The target is a Bacillaceae DNA polymerase, or a domain of it: MKTINIDIETYSSVDLAKSGVYRYVEADDFEVMLFAYSVDSGPVQVIDLANCESIPSEIEQAIFNENITKWAFNAQFERICLSKHFKRDLSPVDWRCTMVWSAYLGLPLSLEGAAMVTGADKQKLSEGKDLIRFFSIPCKPTKTNGGRTRNLKEHDPNRWERFKAYNRRDVETEIAIQEKLSKFPMPEAEWNNYFLDQLINDRGIKLDLELVAQAIKCDDLIRGELISRMKEITRLQPYERNY

The starting binder is a nanobody: QVQLVESGGGLVQAGGSLRLSCAVSGRIFDRSTMGWFRQAPGKEREFVATIQVAFEYTLYADSVKGRFTISRDTAKNMVFLQMNSLKIEDTALYYCAVQLRPPLSLDDYYYGMDYWGQGTQVTVSS

In silico complex, binder last:
Amino acid sequence: MKTINIDIETYSSVDLAKSGVYRYVEADDFEVMLFAYSVDSGPVQVIDLANCESIPSEIEQAIFNENITKWAFNAQFERICLSKHFKRDLSPVDWRCTMVWSAYLGLPLSLEGAAMVTGADKQKLSEGKDLIRFFSIPCKPTKTNGGRTRNLKEHDPNRWERFKAYNRRDVETEIAIQEKLSKFPMPEAEWNNYFLDQLINDRGIKLDLELVAQAIKCDDLIRGELISRMKEITRLQPYERNY
Amino acid sequence: QVQLVESGGGLVQAGGSLRLSCAVSGRIFDRSTMGWFRQAPGKEREFVATIQVAFEYTLYADSVKGRFTISRDTAKNMVFLQMNSLKIEDTALYYCAVQLRPPLSLDDYYYGMDYWGQGTQVTVSS
């Protein structure tokens, strides 16, 4: 076993786009519902965690094995969510991101866009966004839904089967993109930049906190693990890296 | 640093053909999306065509579909626009442009160009 491609489906009451993945996984109701994987670009398996299925022990061991490369499209999401799920840190140095590789080549930052531009399109399920909206984020309580704030698999078993098919299809699509990208390998120096960026993100915005400490004479020497104002130091807006 | 040099403009009769070329300097050609844009007198610059260099994914403005073909030569770091069945309304200054930033969507190719050439004049006469 050399590589694993992974895609997960999750639930959290925290808005991912507003708060980022580090806060998203800290919600009391955070859950990994589906786990799709492929070993060495082989057939995709879907583990229905919400239906009491378990990730195989050999796959869990592989996730924590530094000699096995983990791949995902936007791999930070899978890495941070799975770290929370297993209650054990996952180092970024053995995770690689197909979105980052696509970005290196100037391709769109979405799985759908990267697949279209590379010609790696698989027949896509047309309801992916609707399935995520239905199962992965809170719903409004209504008379019709009995006042619930979350849709579960039993509320629409047919959509749940399509959600599993969507989860499988996303891993298949990522593998197809990687086959196209293999003609244009990303240099290891660029991968090292990605790993460093991930390590910085995991530890928070320490550089901004150092500048804040110098400018305002803060007494908190550990504020390097807190959010900072990225614009003054790195020329970046820090809204994707909230702590 | 990126330099773009257009050539191949000129005067052509309606119904005729013309081929524009763009030479691109720098090491980023294989990681880029290239485009052709045009500006007629008194009008805003408009999208004509783009090509993603690595995978040859192409987009065209509706006004030129079926008449214009964008292509590239990665060995020469060149992009081409083959213009057939030219119309008087195709008269414009044609610009080559390059996008280095990853687009958020396919629509970003219209508005996301980072560097521009100086342009080459195409004039279509009746």

Numbering is sequential along each chain, not an antibody scheme. Every structure here, and every gain, loss or tie, is computed rather than measured.

The site is largely hydrophobic: the target's G106–S110 loop, flanking helical residues (A103–L105, G113, M116–T118), and a neighbouring patch of K180, L181 and F184. The binder, our first baseline, meets it with R31 from CDR1, Q52, A54, F55 and Y57 from CDR2, and P102, P103 and L106 from CDR3.

## Candidate 1

Our model suggests that Y57→N + P103→K severely hinders recognition. Binder Y57 normally rests on target M116 and V117, and binder P103 on target L107 and P108. Polar replacements plausibly suit neither surface, but no reliable pose emerges to check this.

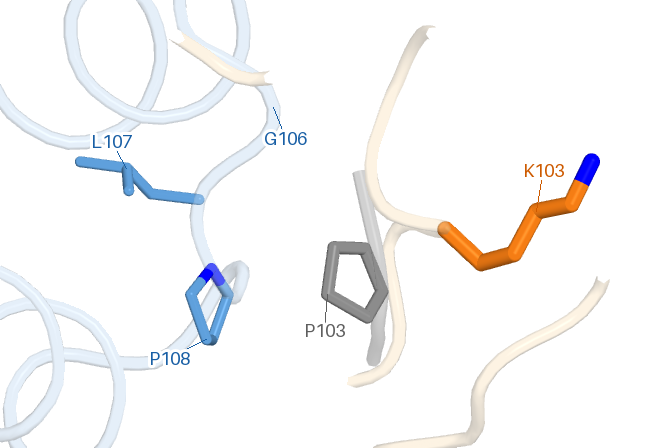
P103→K on the earlier pose beside target G106, L107 and P108, with the old side chain gray, the new orange and target residues blue. Throughout, dashed lines are the polar contacts of just the one model drawn; only those that persist from model to model count as bonds in the text.

## Candidate 2

The A54→Y + P103→V variant is predicted to bind more weakly than the baseline. The tyrosine reaches target K183 as well as F184, while the valine keeps its backbone hydrogen bond to target L109 but leaves L107. The pose shifts, costing binder F55 its contact with target F184 and binder Q52 its hydrogen bond. Despite gains elsewhere, the ring may crowd its neighbours.

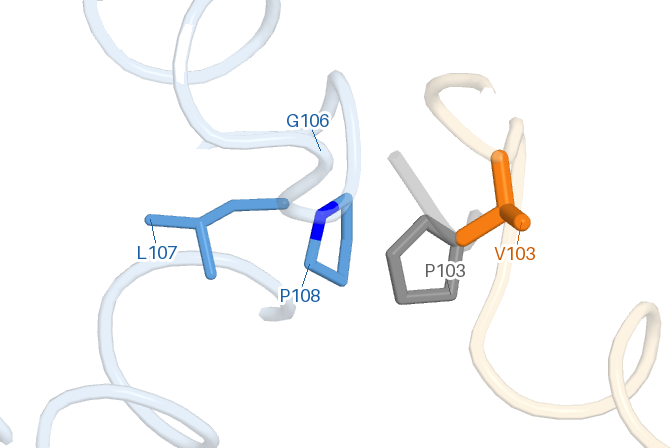
P103→V beside target G106, L107 and P108.

## Candidate 3

Predicted binding strength for Y57→M + L104→M is far below the baseline's, with no dependable pose. Binder L104 only grazes target L109, so I suspect the loss of Y57's flat ring against target M116 and V117.

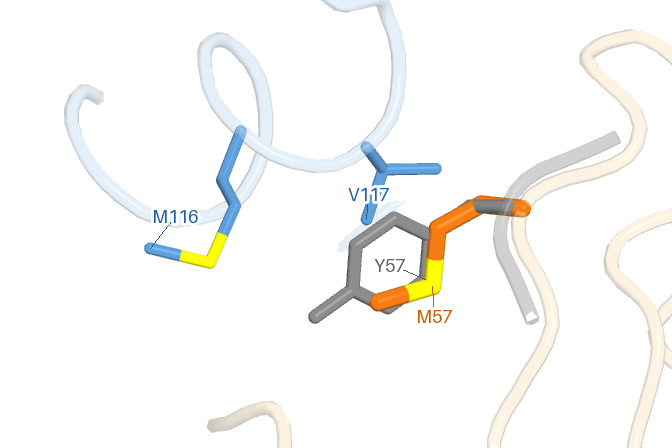
Y57→M beside target M116 and V117.

## Candidate 4

P102→L + P103→I in CDR3 leaves modelled binding about as it is. In a shifted pose, the leucine keeps target L109 but loses A103. The isoleucine retains target L107 and P108 and the backbone bond to L109. Aliphatic side chains can apparently stand in for these prolines, but the baseline stays.

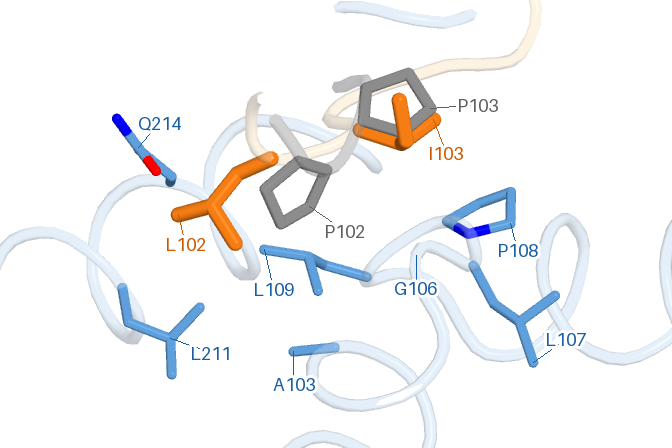
P102→L + P103→I near target A103 and G106–L109, with the old binder laid onto the new pose.

## Candidate 5

The model suggests that A54→W + L106→Y greatly impairs recognition. Large aromatics replace the binder's alanine against target F184 and its leucine against target M116. Either could be too bulky; without a credible pose I cannot separate them.

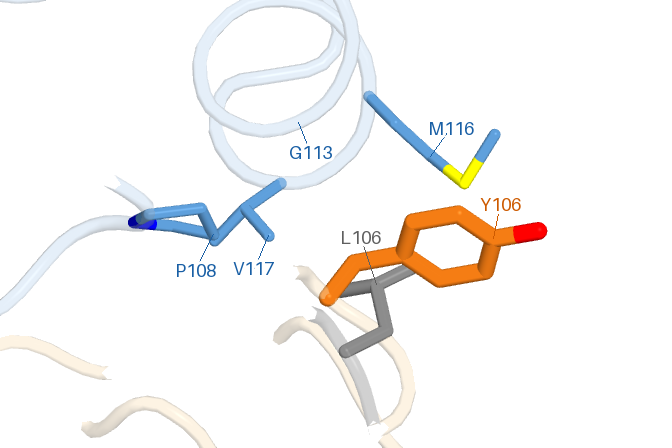
L106→Y on the earlier pose, near target P108, G113, M116 and V117.

## Candidate 6

With R31→V + P102→L, the variant is expected to bind far more weakly than the baseline. Binder R31 lies along target Y104 and L105, whereas valine finds no lasting contact. The binder docks differently, its L102 merely brushing target A103 and Y104. Since P102→L was tolerated in candidate 4, losing arginine's long side chain is the likelier cause.

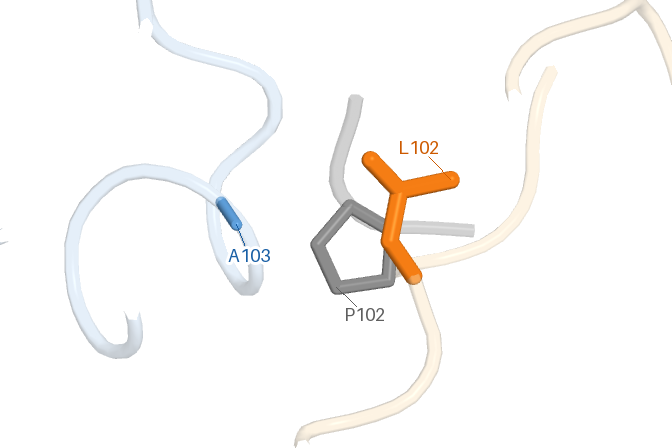
P102→L near target A103, with the old binder laid onto the new pose.

## Candidate 7

For Q52→F + L104→P, computed binding strength is higher than the baseline's. Phenylalanine gives up glutamine's hydrogen bond to the target L105 backbone, but adds target P108 to its contacts with L107 and V117, a good setting for a nonpolar ring. The proline, which may stiffen CDR3, brings a backbone hydrogen bond with target S110. As the pose shifts, binder R31 also bonds to the target Y104 backbone. Both substitutions enter the baseline.

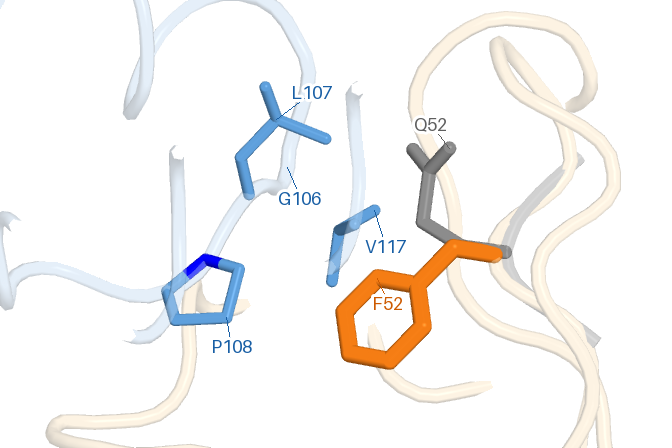
Q52→F near target G106–P108 and V117, with the old binder laid onto the new pose.

## Candidate 8

R101→N + L106→Y in CDR3 sharply weakens predicted binding. Binder position 101 has no stable contact either way. In this baseline, binder L106 nestles among target P108, G113, M116 and V117; tyrosine keeps only G113 and M116, and the backbone bond to target S110 goes. The ring seems to fit poorly, consistent with candidate 5.

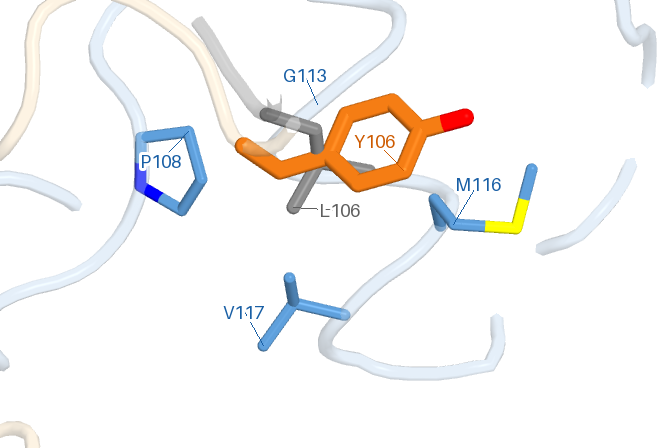
L106→Y among target P108, G113, M116 and V117.

## Candidate 9

Our model suggests that F55→Y + L106→I badly hinders recognition, and it settles on no pose. Binder F55 sits among target L107, V117, T118, K180, L181 and F184, where an added hydroxyl could be costly to bury. Isoleucine's branching near the backbone could equally spoil the fit at binder position 106.

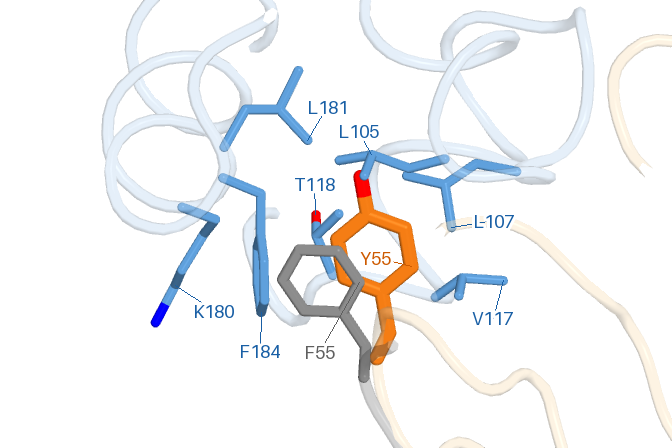
F55→Y on the earlier pose, among target L105, L107, V117, T118, K180, L181 and F184.

## Candidate 10

Set against the baseline, F52→R + Y111→E is predicted to bind much more weakly. Arginine hydrogen-bonds to the target G106 backbone but abandons L107, P108 and V117, and the shifted pose loosens binder F55, Y57 and P102. Binder position 111 stays out of steady contact, so trading nonpolar packing for a charge at 52 is the probable cost.

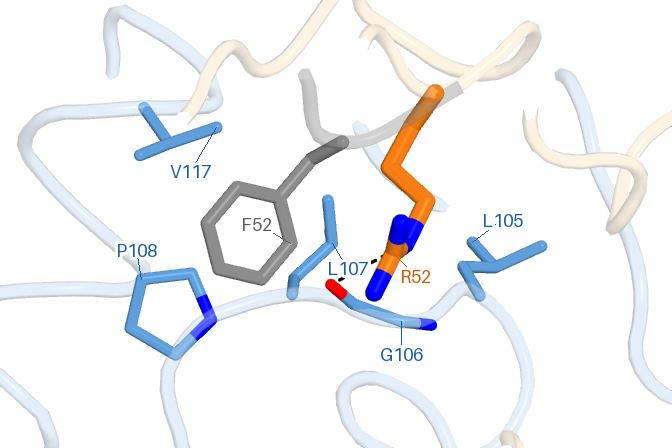
F52→R beside target L105–P108 and V117.

## Candidate 11

Modelled binding strength for L100→V + P103→A is roughly level with the baseline's. Binder position 100 makes no regular contact. Alanine loses target P108 yet keeps the backbone bond to L109, and binder T33 gains a bond to the target G106 backbone. The main chain at 103 may matter more than proline's ring. Neither substitution is kept.

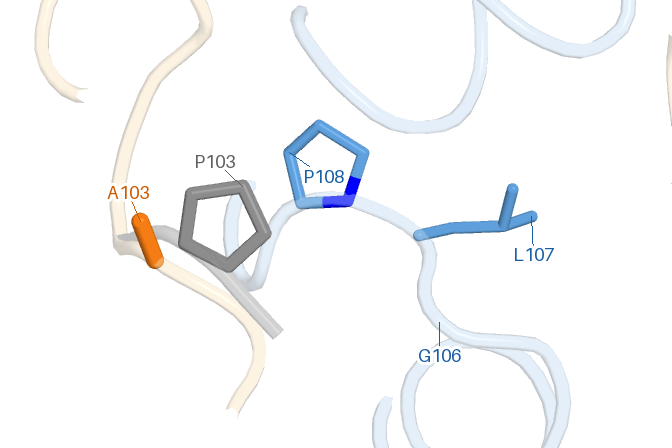
P103→A beside target G106, L107 and P108.

## Candidate 12

M34→V + A54→I in the binder strengthens predicted binding. Alanine by now hardly reaches target F184, while isoleucine packs against both F184 and L105, seemingly filling a hydrophobic gap. Binder position 34 has no steady contact, though it could act indirectly. Both are carried forward.

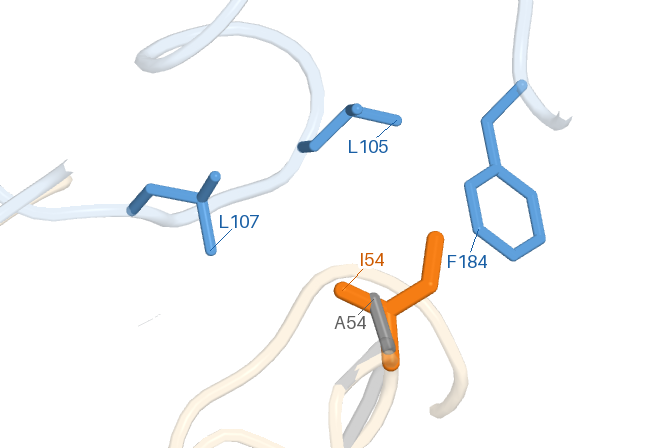
A54→I beside target L105, L107 and F184.

## Candidate 13

The model suggests that Q99→R + Y110→K enhances recognition. Neither CDR3 position holds a contact before or after, and the only addition is binder P102 against target G106. The contacts do not really explain this gain; loop shape or charge might. This becomes the baseline.

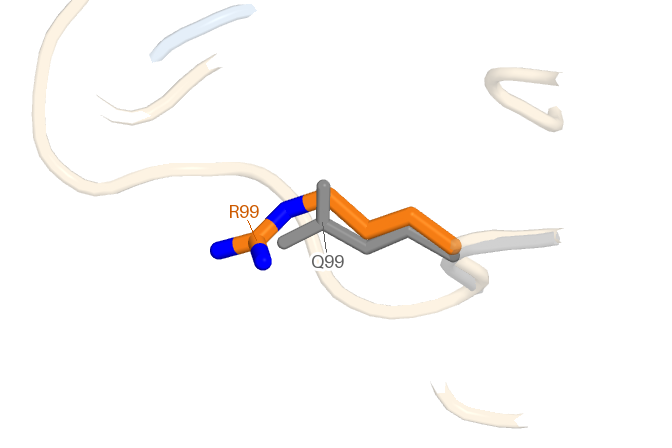
Q99→R, with no target residue near enough to draw.

## Candidate 14

The R31→Y + F52→G variant is expected to bind far more weakly than the baseline. The binder moves to another surface, its tyrosine meeting target L90–P92 and L199 and hydrogen-bonding to D202, while the glycine skims target D89. Removing both the arginine from target Y104 and the ring from L107, P108 and V117 presumably leaves too little to hold the original site.

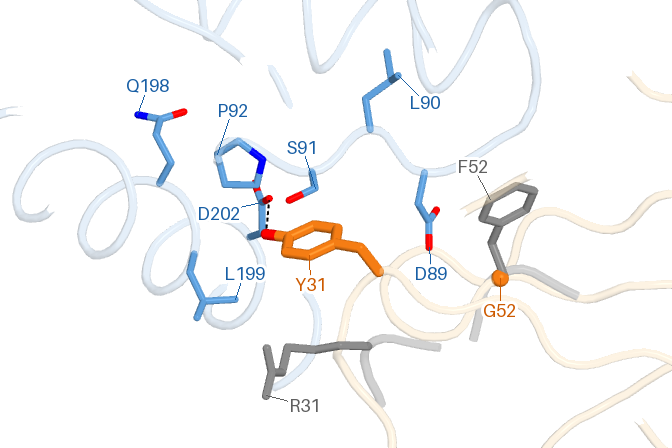
R31→Y + F52→G near target D89–P92, Q198, L199 and D202, with the old binder laid onto the new pose.

## Candidate 15

For R31→Y + I54→L, predicted binding strength falls well below the baseline's. Leucine keeps isoleucine's partners, target L105 and F184. Tyrosine keeps target L105 but loses both the packing and the backbone bond with Y104, which makes it the stronger suspect. CDR3 contacts also rearrange, breaking the bond to target S110.

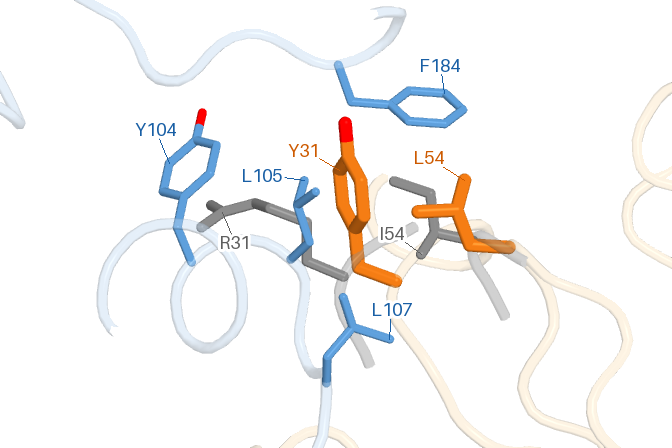
R31→Y + I54→L beside target Y104, L105, L107 and F184.

## Candidate 16

Y57→G + P102→G in the binder greatly weakens computed binding. Position 57 loses target M116 and scarcely meets V117, while position 102 only skirts the target's A103, G106, L107 and L109. Glycine offers no side chain to pack and probably makes both loops floppier.

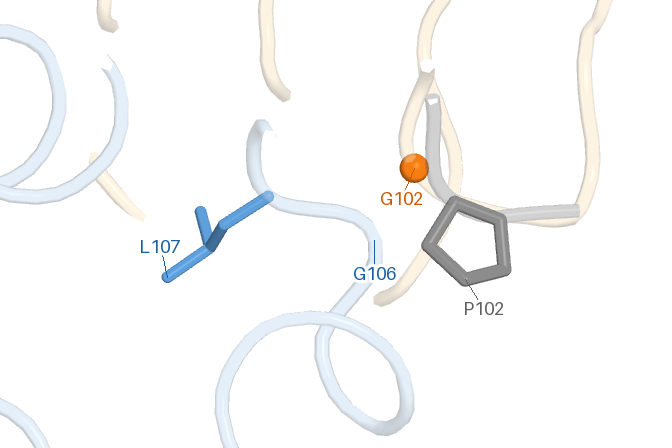
P102→G near target G106 and L107, with the old binder laid onto the new pose.

## Candidate 17

Our model suggests that I54→A + P104→R severely hinders recognition, leaving no trustworthy pose. The pair removes the isoleucine from target L105 and F184 and replaces the proline whose backbone bonds to target S110. Earlier baselines docked with alanine at 54, so the arginine may be the greater disruption.

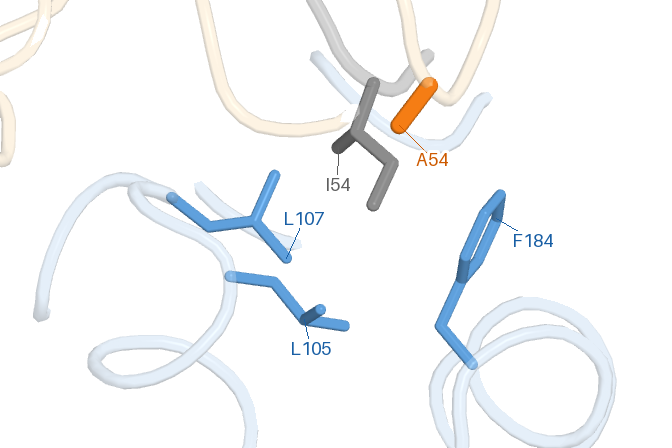
I54→A beside target L105, L107 and F184.

## What the target asks for

The best design is candidate 13, carrying M34→V + Q52→F + A54→I + Q99→R + L104→P + Y110→K. It has a confidently modelled interface and is predicted to bind far better than the start.

Its sequence is: QVQLVESGGGLVQAGGSLRLSCAVSGRIFDRSTVGWFRQAPGKEREFVATIFVIFEYTLYADSVKGRFTISRDTAKNMVFLQMNSLKIEDTALYYCAVRLRPPPSLDDYKYGMDYWGQGTQVTVSS

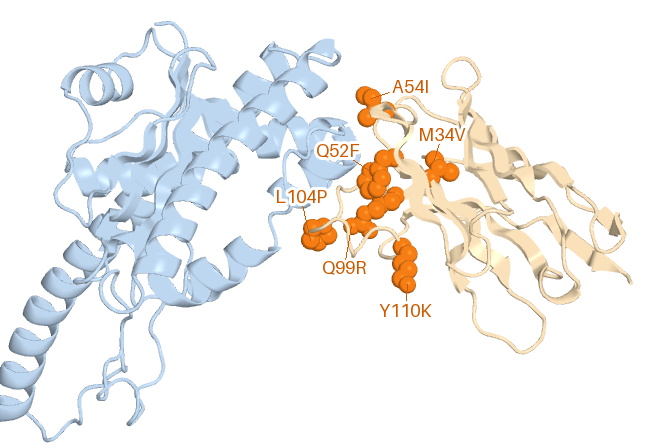
The final complex, with the target pale blue, the binder pale orange and side chains that differ from the start as orange spheres.

Substitutions came in pairs, so single-position preferences are inferences. In CDR2, the predictions favor a continuous hydrophobic face: F52 on target L107, P108 and V117, I54 against target L105 and F184, F55 reaching toward target L181, and Y57 over target M116 and V117. In CDR1 they favor R31, long enough to lie along target Y104 and bond to its backbone.

In CDR3 they favor backbone hydrogen bonds from binder 103 and P104 to target L109 and S110, with leucine at binder 106 against target P108 and M116. Binder positions 102 and 103 can accept some aliphatic replacements, and R99 and K110 accompany a gain without steady contact.

The predictions argue against charge or glycine at the binder's nonpolar contacts, large aromatics at 54 or 106, and replacing R31, F55 or Y57.